# Side-chain swaps in a minibinder against a polymerase beta nucleotidyltransferase domain protein

The target is a polymerase beta nucleotidyltransferase domain-containing protein from Bacillota.

Target sequence: MTSNFISVETIMEKITPIFEKYPINKAILFGSYAKGDATINSDVDLYIDTNGKLRGLDFVGLLEILVNTLEMDIDLIDKSHIEQDSLIMQEIENGGMVIYEKSKDYSKDN

Starting binder sequence: PGRLRRMALASLDRGIRYARARRPDAMEAARAVTLRILGAMDTPERPRFVAMARRLFERLRRAQ

The two are predicted to dock like this:
């Protein structure tokens, strides 16, 4: 069995330097990791708000980096991918844990 | 290169939205369009782009 488990603290530590390089305003952990009932087979469920600036293959590129860095199955959702009245959005709003929030304009890259 | 890239981005985004809306038939149609557009790109990165899209849609399918 090659199942993995990771702490929320480790998730935050590993994703922060990655997210600083992307147009991500906020990231919210949801699902089993946010509820504290994750198992060795649980995906890491992440919601990101990119203000529409990370689309298509650039979004997939970020997903690939996260999977490689965390060595976990990642379920990555951008705000633009879901309806605001969806069950997923309700879970994020009601039980999500903010794990990254960008300081304005500090990480604007050249 | 920009037109095909923009078309692929739009189609890929539609597929994600369909998957999240629990529309698996529409998601599969968007996958097919996405792969067709990516496969037509004249770029050394075409195999990587195709593999990335395939992996994304596999993840979305499993979540259905």
């Amino acid at each position: 069995m090659t199942s993995n488990f990771i702490s929320v603290e480790t998730i935050m530590e590993k994703i922060t330097p990655i997210f600083e390089k992307y147009p991500i305003n906020k990231a919210i952990l949801f699902g089993s990791y946010a509820k504290g009932d994750a198992t060795i087979n649980s995906d890491v469920d992440l919601y990101i708000d990119t203000n529409g600036k990370l689309r298509g293959l650039d979004f997939v590129g970020l997903l690939e980096i996260l999977v490689n860095t965390l060595e976990m199955d990642i379920d990555l959702i951008d705000k633009s991918h879901i309806e605001q009245d969806s069950l997923i959005m309700q879970e994020i709003e009601n039980g999500g844990m903010v794990i990254y929030e960008k300081s304005k304009d500090y990480s604007k890259d050249n | 290169p920009g037109r095909l890239r923009r078309m692929a981005l739009a189609s890929l985004d539609r597929g994600i939205r369909y998957a999240r809306a629990r529309r698996p038939d529409a998601m599969e149609a968007a996958r097919a369009v996405t792969l067709r557009i990516l496969g037509a790109m004249d770029t050394p990165e075409r195999p990587r782009f195709v593999a990335m899209a395939r992996r994304l849609f596999e993840r979305l399918r499993r979540a259905q």

Every structure and outcome here reflects a computed view of the interface, not a laboratory measurement.

## R59G

Our calculations indicate that R59G, in helix 3 of the starting binder, disfavors complex formation. The arginine only grazes target L63, V67, D73 and I74, yet the glycine variant cannot be placed reliably on the target. Such light contacts explain little, and glycine may instead loosen the helix. The starting design remains the current lead.

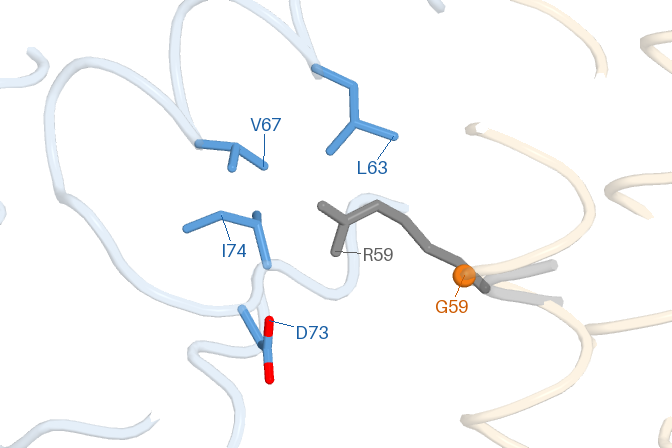
R59G near target L63, V67, D73 and I74, with the old side chain in gray, the new residue in orange and target residues in blue. Here and below, any dashes link polar atoms that lie close in one sampled model; the description keeps to bonds found in a majority of the models.

## D13Y

Here is what D13Y is predicted to do: it lowers affinity sharply. On helix 1, binder D13 forms a salt bridge with target R55 and a hydrogen bond to the backbone of target G56. Tyrosine removes the charge and adds bulk, which probably explains why no dependable complex emerges.

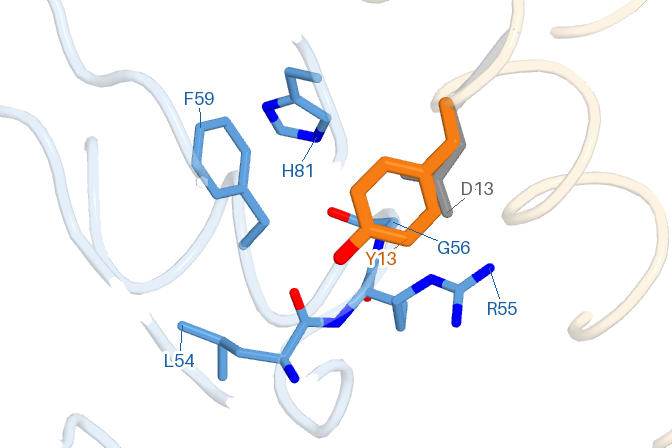
D13Y overlaid on the earlier design's pose, near target R55, G56, F59 and H81.

## L56A

For the L56A variant, the computed verdict is an impaired binder. Binder L56, on helix 3, rests against target V60. Alanine is likely too short to cover that nonpolar side chain, and the variant's placement becomes uncertain.

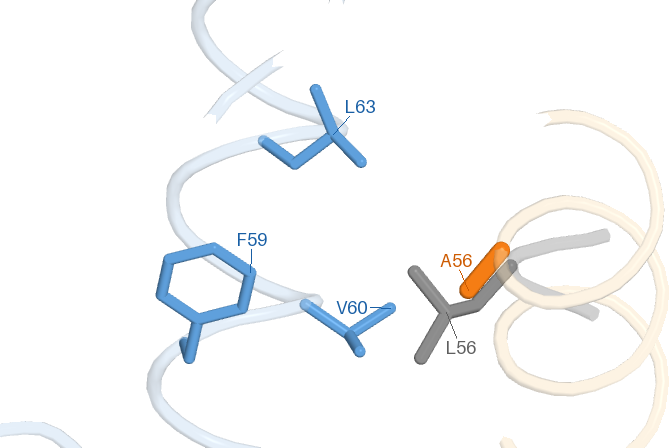
L56A beside target F59, V60 and L63.

## R20V

In the current lead, R20V seems highly unfavorable to predicted binding. From helix 1, binder R20 pairs with target D75, hydrogen-bonds to the L76 backbone and lies against I77, H81 and I82. Valine has neither the charge nor the reach for this, a plausible reason why the variant finds no clear docking position.

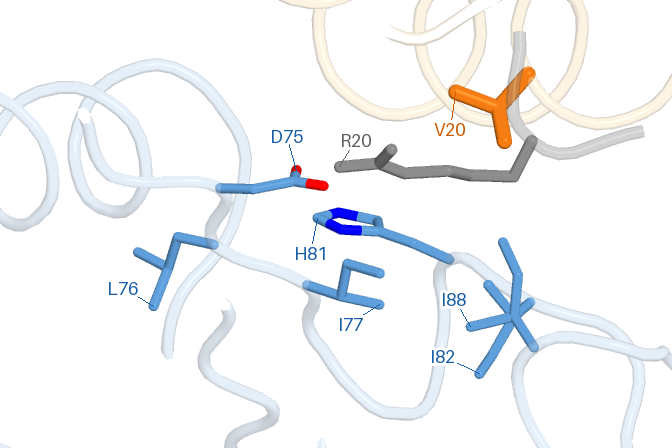
R20V overlaid on the earlier design's pose, near target D75, L76, I77, H81 and I82.

## R55H

The calculations indicate that R55H strongly disfavors complex formation. Binder R55, on helix 3, makes a salt bridge with target E64. Histidine is shorter and mostly uncharged at neutral pH, so it probably cannot sustain that pairing. The resulting complex is poorly defined.

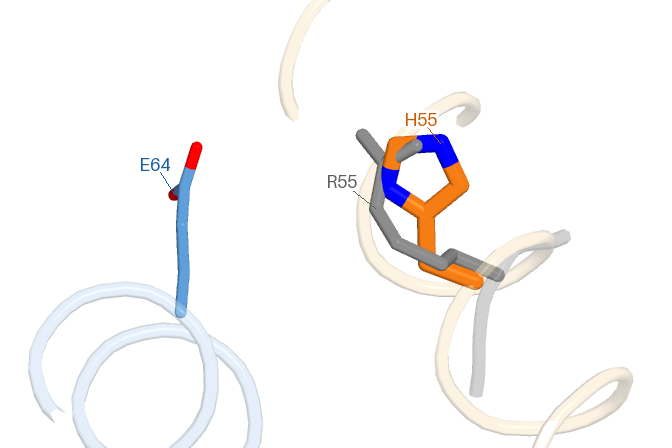
The binder swap R55H beside target E64.

## D13W

The modelled effect of D13W is a large drop in affinity, with no reliable binding geometry. Like tyrosine, tryptophan puts a neutral aromatic group where a small carboxylate engages target R55 and the G56 backbone. Together the two swaps suggest a need for negative charge, small size or both.

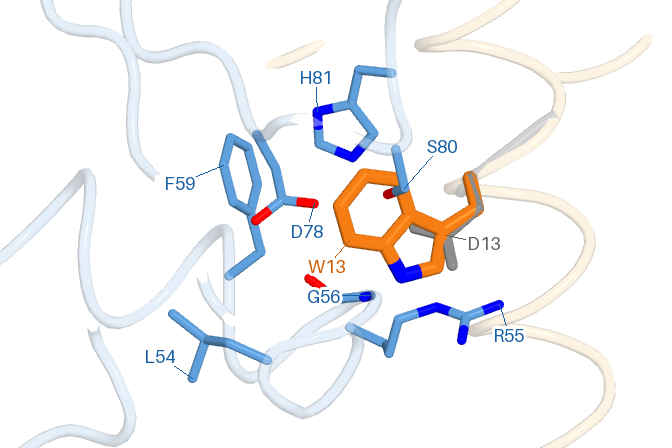
D13W overlaid on the earlier design's pose, near target R55, G56, F59 and H81.

## R17N

The predicted verdict on R17N is a weaker binder. Binder R17, on helix 1, leans against target H81 without forming a salt bridge. Asparagine may be too short to offer the same surface, and the variant's position on the target is left in doubt.

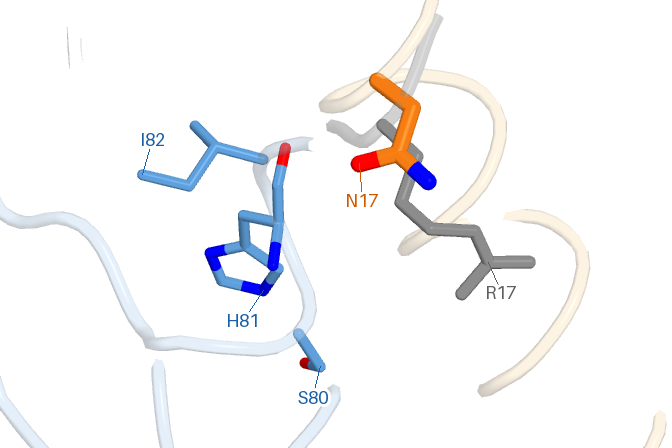
R17N beside target S80, H81 and I82.

## M52L

Placed in the current lead, M52L appears very unfavorable to modelled binding. Binder M52, on helix 3, contacts target V60, whereas the leucine variant has no convincing fit. Both residues are hydrophobic, so shape may be the issue: flexible methionine can settle where a branched chain cannot.

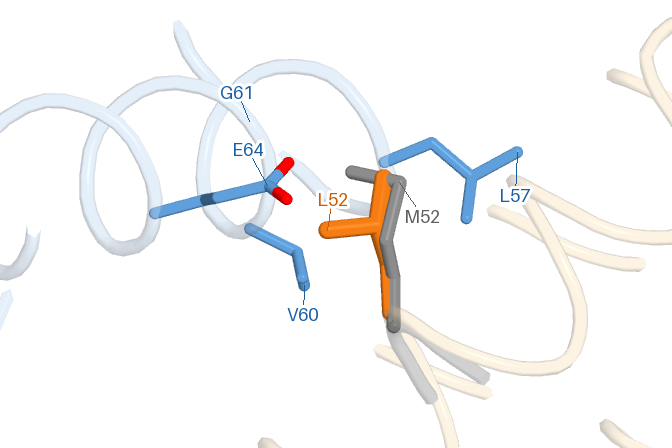
M52L near target L57, V60, G61 and E64.

## R17T

By our calculations, R17T strongly disfavors the complex. The arginine's contact with target H81 again gives way to an uncertain arrangement. Threonine, like asparagine, is shorter than arginine and less suited to a helix, so lost reach or a less stable helix 1 could account for both results.

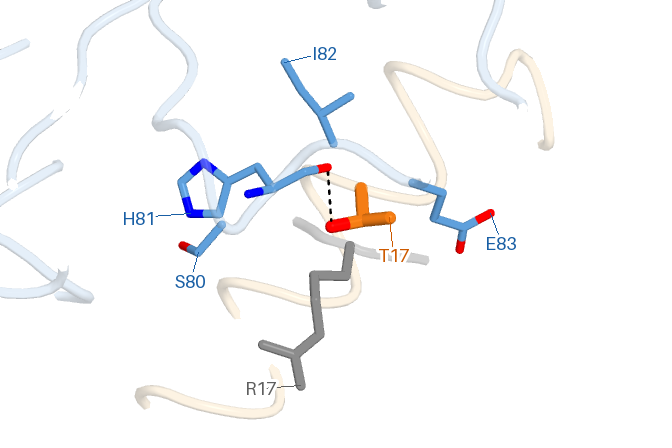
R17T near target S80, H81, I82 and E83.

## L12D

L12D is expected to lower affinity greatly. Binder L12, on helix 1, covers target G56 and V60. Aspartate would have to shed water against this largely nonpolar surface, which may be why no trustworthy placement results. The starting design is still the current lead.

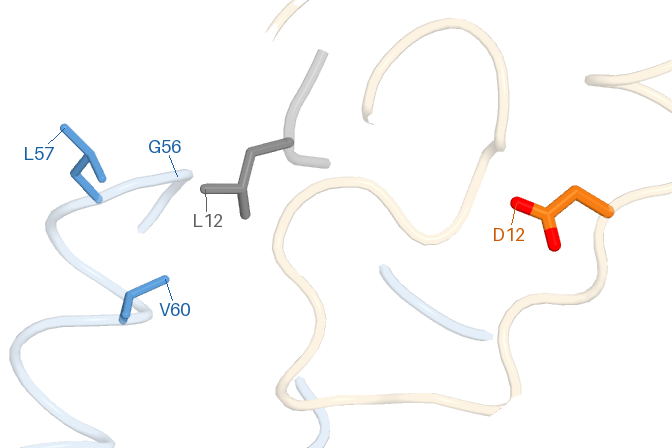
L12D overlaid on the earlier design's pose, near target G56, L57 and V60.

## A63R

For A63R, the computed verdict is a much improved binder. Binder A63, near the end of helix 3, has no lasting contact with the target. Arginine forms salt bridges with target D43 and D75, lies along D75 and hydrogen-bonds to the I74 backbone. Binder M52 also gains contact with target L57. The likely benefit is a long, positive side chain reaching an acidic patch that alanine cannot. This variant becomes the current lead.

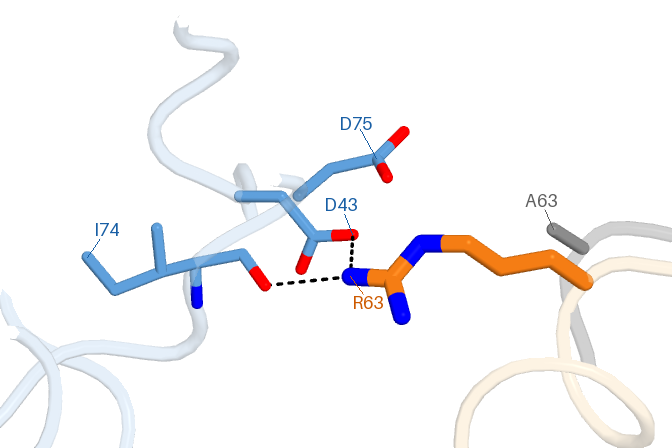
A63R beside target D43, I74 and D75.

## I16Y

Added to the current lead, I16Y seems highly unfavorable to predicted binding. Binder I16, on helix 1, nestles against target F59 and H81. The tyrosine variant cannot be positioned with confidence, perhaps because its larger ring crowds this site. Isoleucine stays.

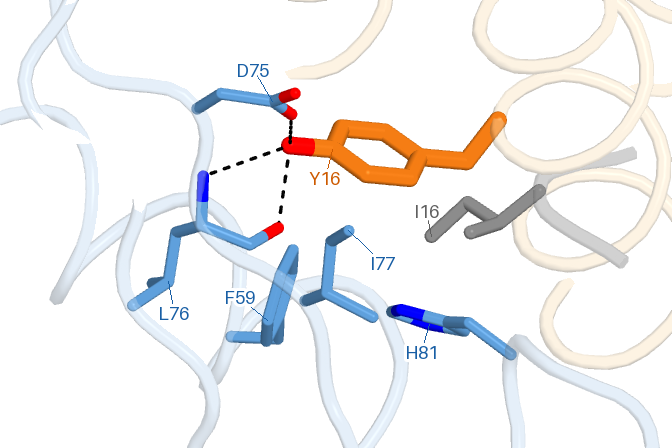
I16Y near target F59, D75, L76, I77 and H81.

## M52A

Our calculations indicate that M52A disfavors complex formation. Methionine covers target L57 and V60, while alanine only brushes V60 and E64. Binder L12 also loses its contact with target V60. Taken with M52L, this suggests that the position benefits from methionine's length and flexibility, and the swap is not kept.

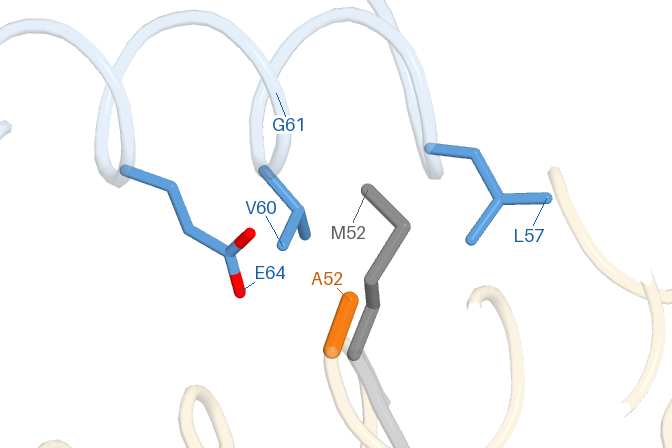
M52A near target L57, V60, G61 and E64.

## L12I

Here is the predicted effect of L12I: it raises affinity. In the current lead, leucine touches target G56, L57 and V60, and isoleucine keeps only G56 and L57. The contacts alone do not explain the gain. Unlike aspartate, isoleucine preserves nonpolar character, and its shape may simply fit better. The current lead now carries L12I/A63R.

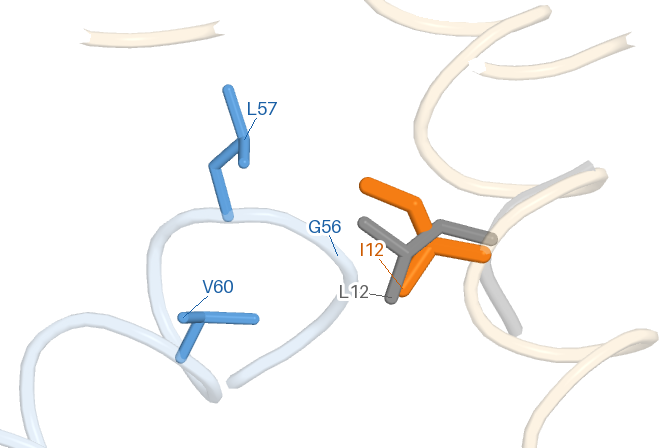
L12I beside target G56, L57 and V60.

## L56E

The modelled verdict on L56E is a severely impaired binder. Glutamate still touches target V60, as leucine does, but brings a charge to a hydrophobic surface. Alongside L56A, this implies that the position needs both bulk and nonpolar character. Leucine stays.

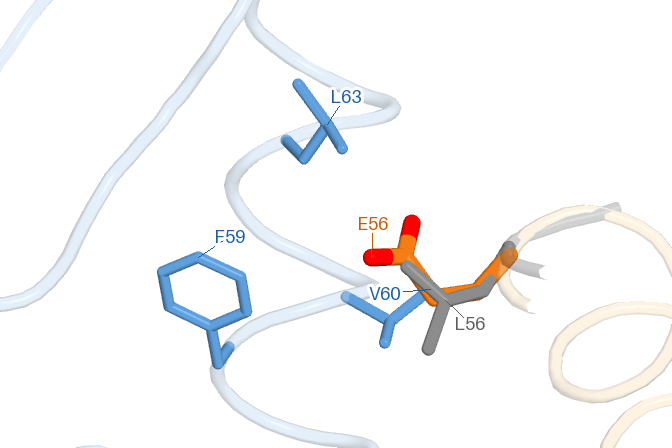
L56E beside target F59, V60 and L63.

## L9D

In the current lead, L9D appears favorable to predicted binding. Binder L9, on helix 1, sits against target R55 and G56. Aspartate keeps both contacts and adds a hydrogen bond to the backbone of target L57. Elsewhere, binder R5 gains contact with target L57, while binder D13 loses its packing against target R55 but retains the salt bridge.

The new hydrogen bond plausibly explains the gain: aspartate finds a polar partner here that it apparently lacks at binder position 12. The swap is kept.

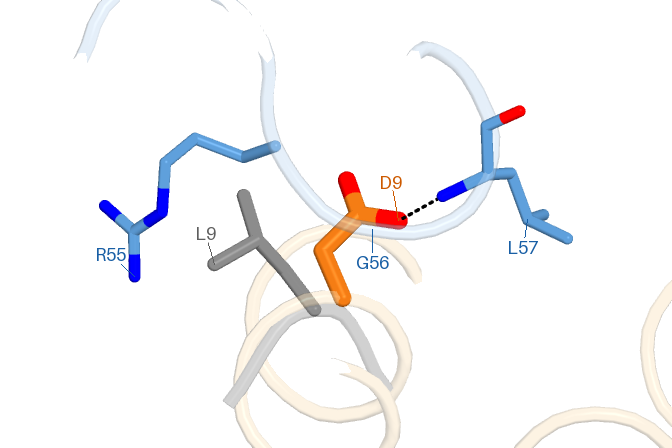
L9D beside target R55, G56 and L57.

## L9D/L12I/A63R

The best design overall carries L9D/L12I/A63R. It ranks far above the start, and its interface is predicted with confidence.

Final binder sequence: PGRLRRMADASIDRGIRYARARRPDAMEAARAVTLRILGAMDTPERPRFVAMARRLFERLRRRQ

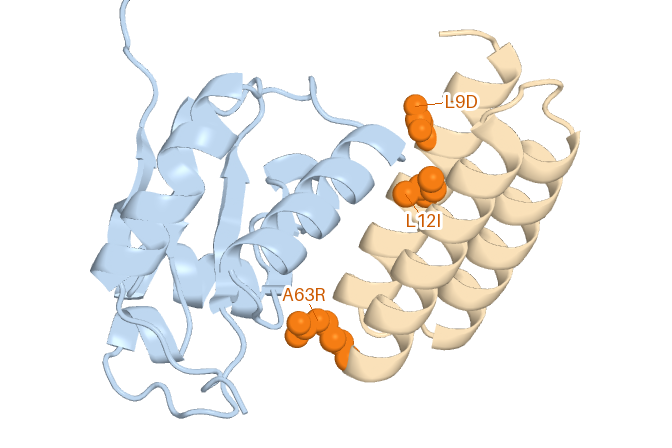
The whole final complex, with the target in pale blue, the binder in pale orange and the L9D/L12I/A63R side chains as orange spheres.

## What this target wants from a binder

The predictions favor a nonpolar center supplied by helices 1 and 3. Binder I12 meets target G56 and L57, and binder I16 meets target F59 and H81. Binder F49, M52 and L56 together cover target L57 and V60. Shape appears to matter, with isoleucine preferred to leucine at position 12 and methionine preferred to leucine at 52.

Around that center, the predictions favor matched polar groups. Small acidic side chains at binder positions 9 and 13 engage the target's R55 to L57 segment. Binder arginines 20 and 63 pair with target D75 and bond to the neighboring strand backbone, with the latter also reaching target D43. Binder R55 pairs with target E64, and the long binder R17 rests on target H81. Binder R5 pairs with target D58, although no swap tests it or binder F49.

The predicted choices to avoid in the binder are acidic residues at 12 and 56, large aromatics at 13, tyrosine at 16, shorter replacements for the arginines at 17, 20 and 55, alanine at 52 or 56, and glycine at 59.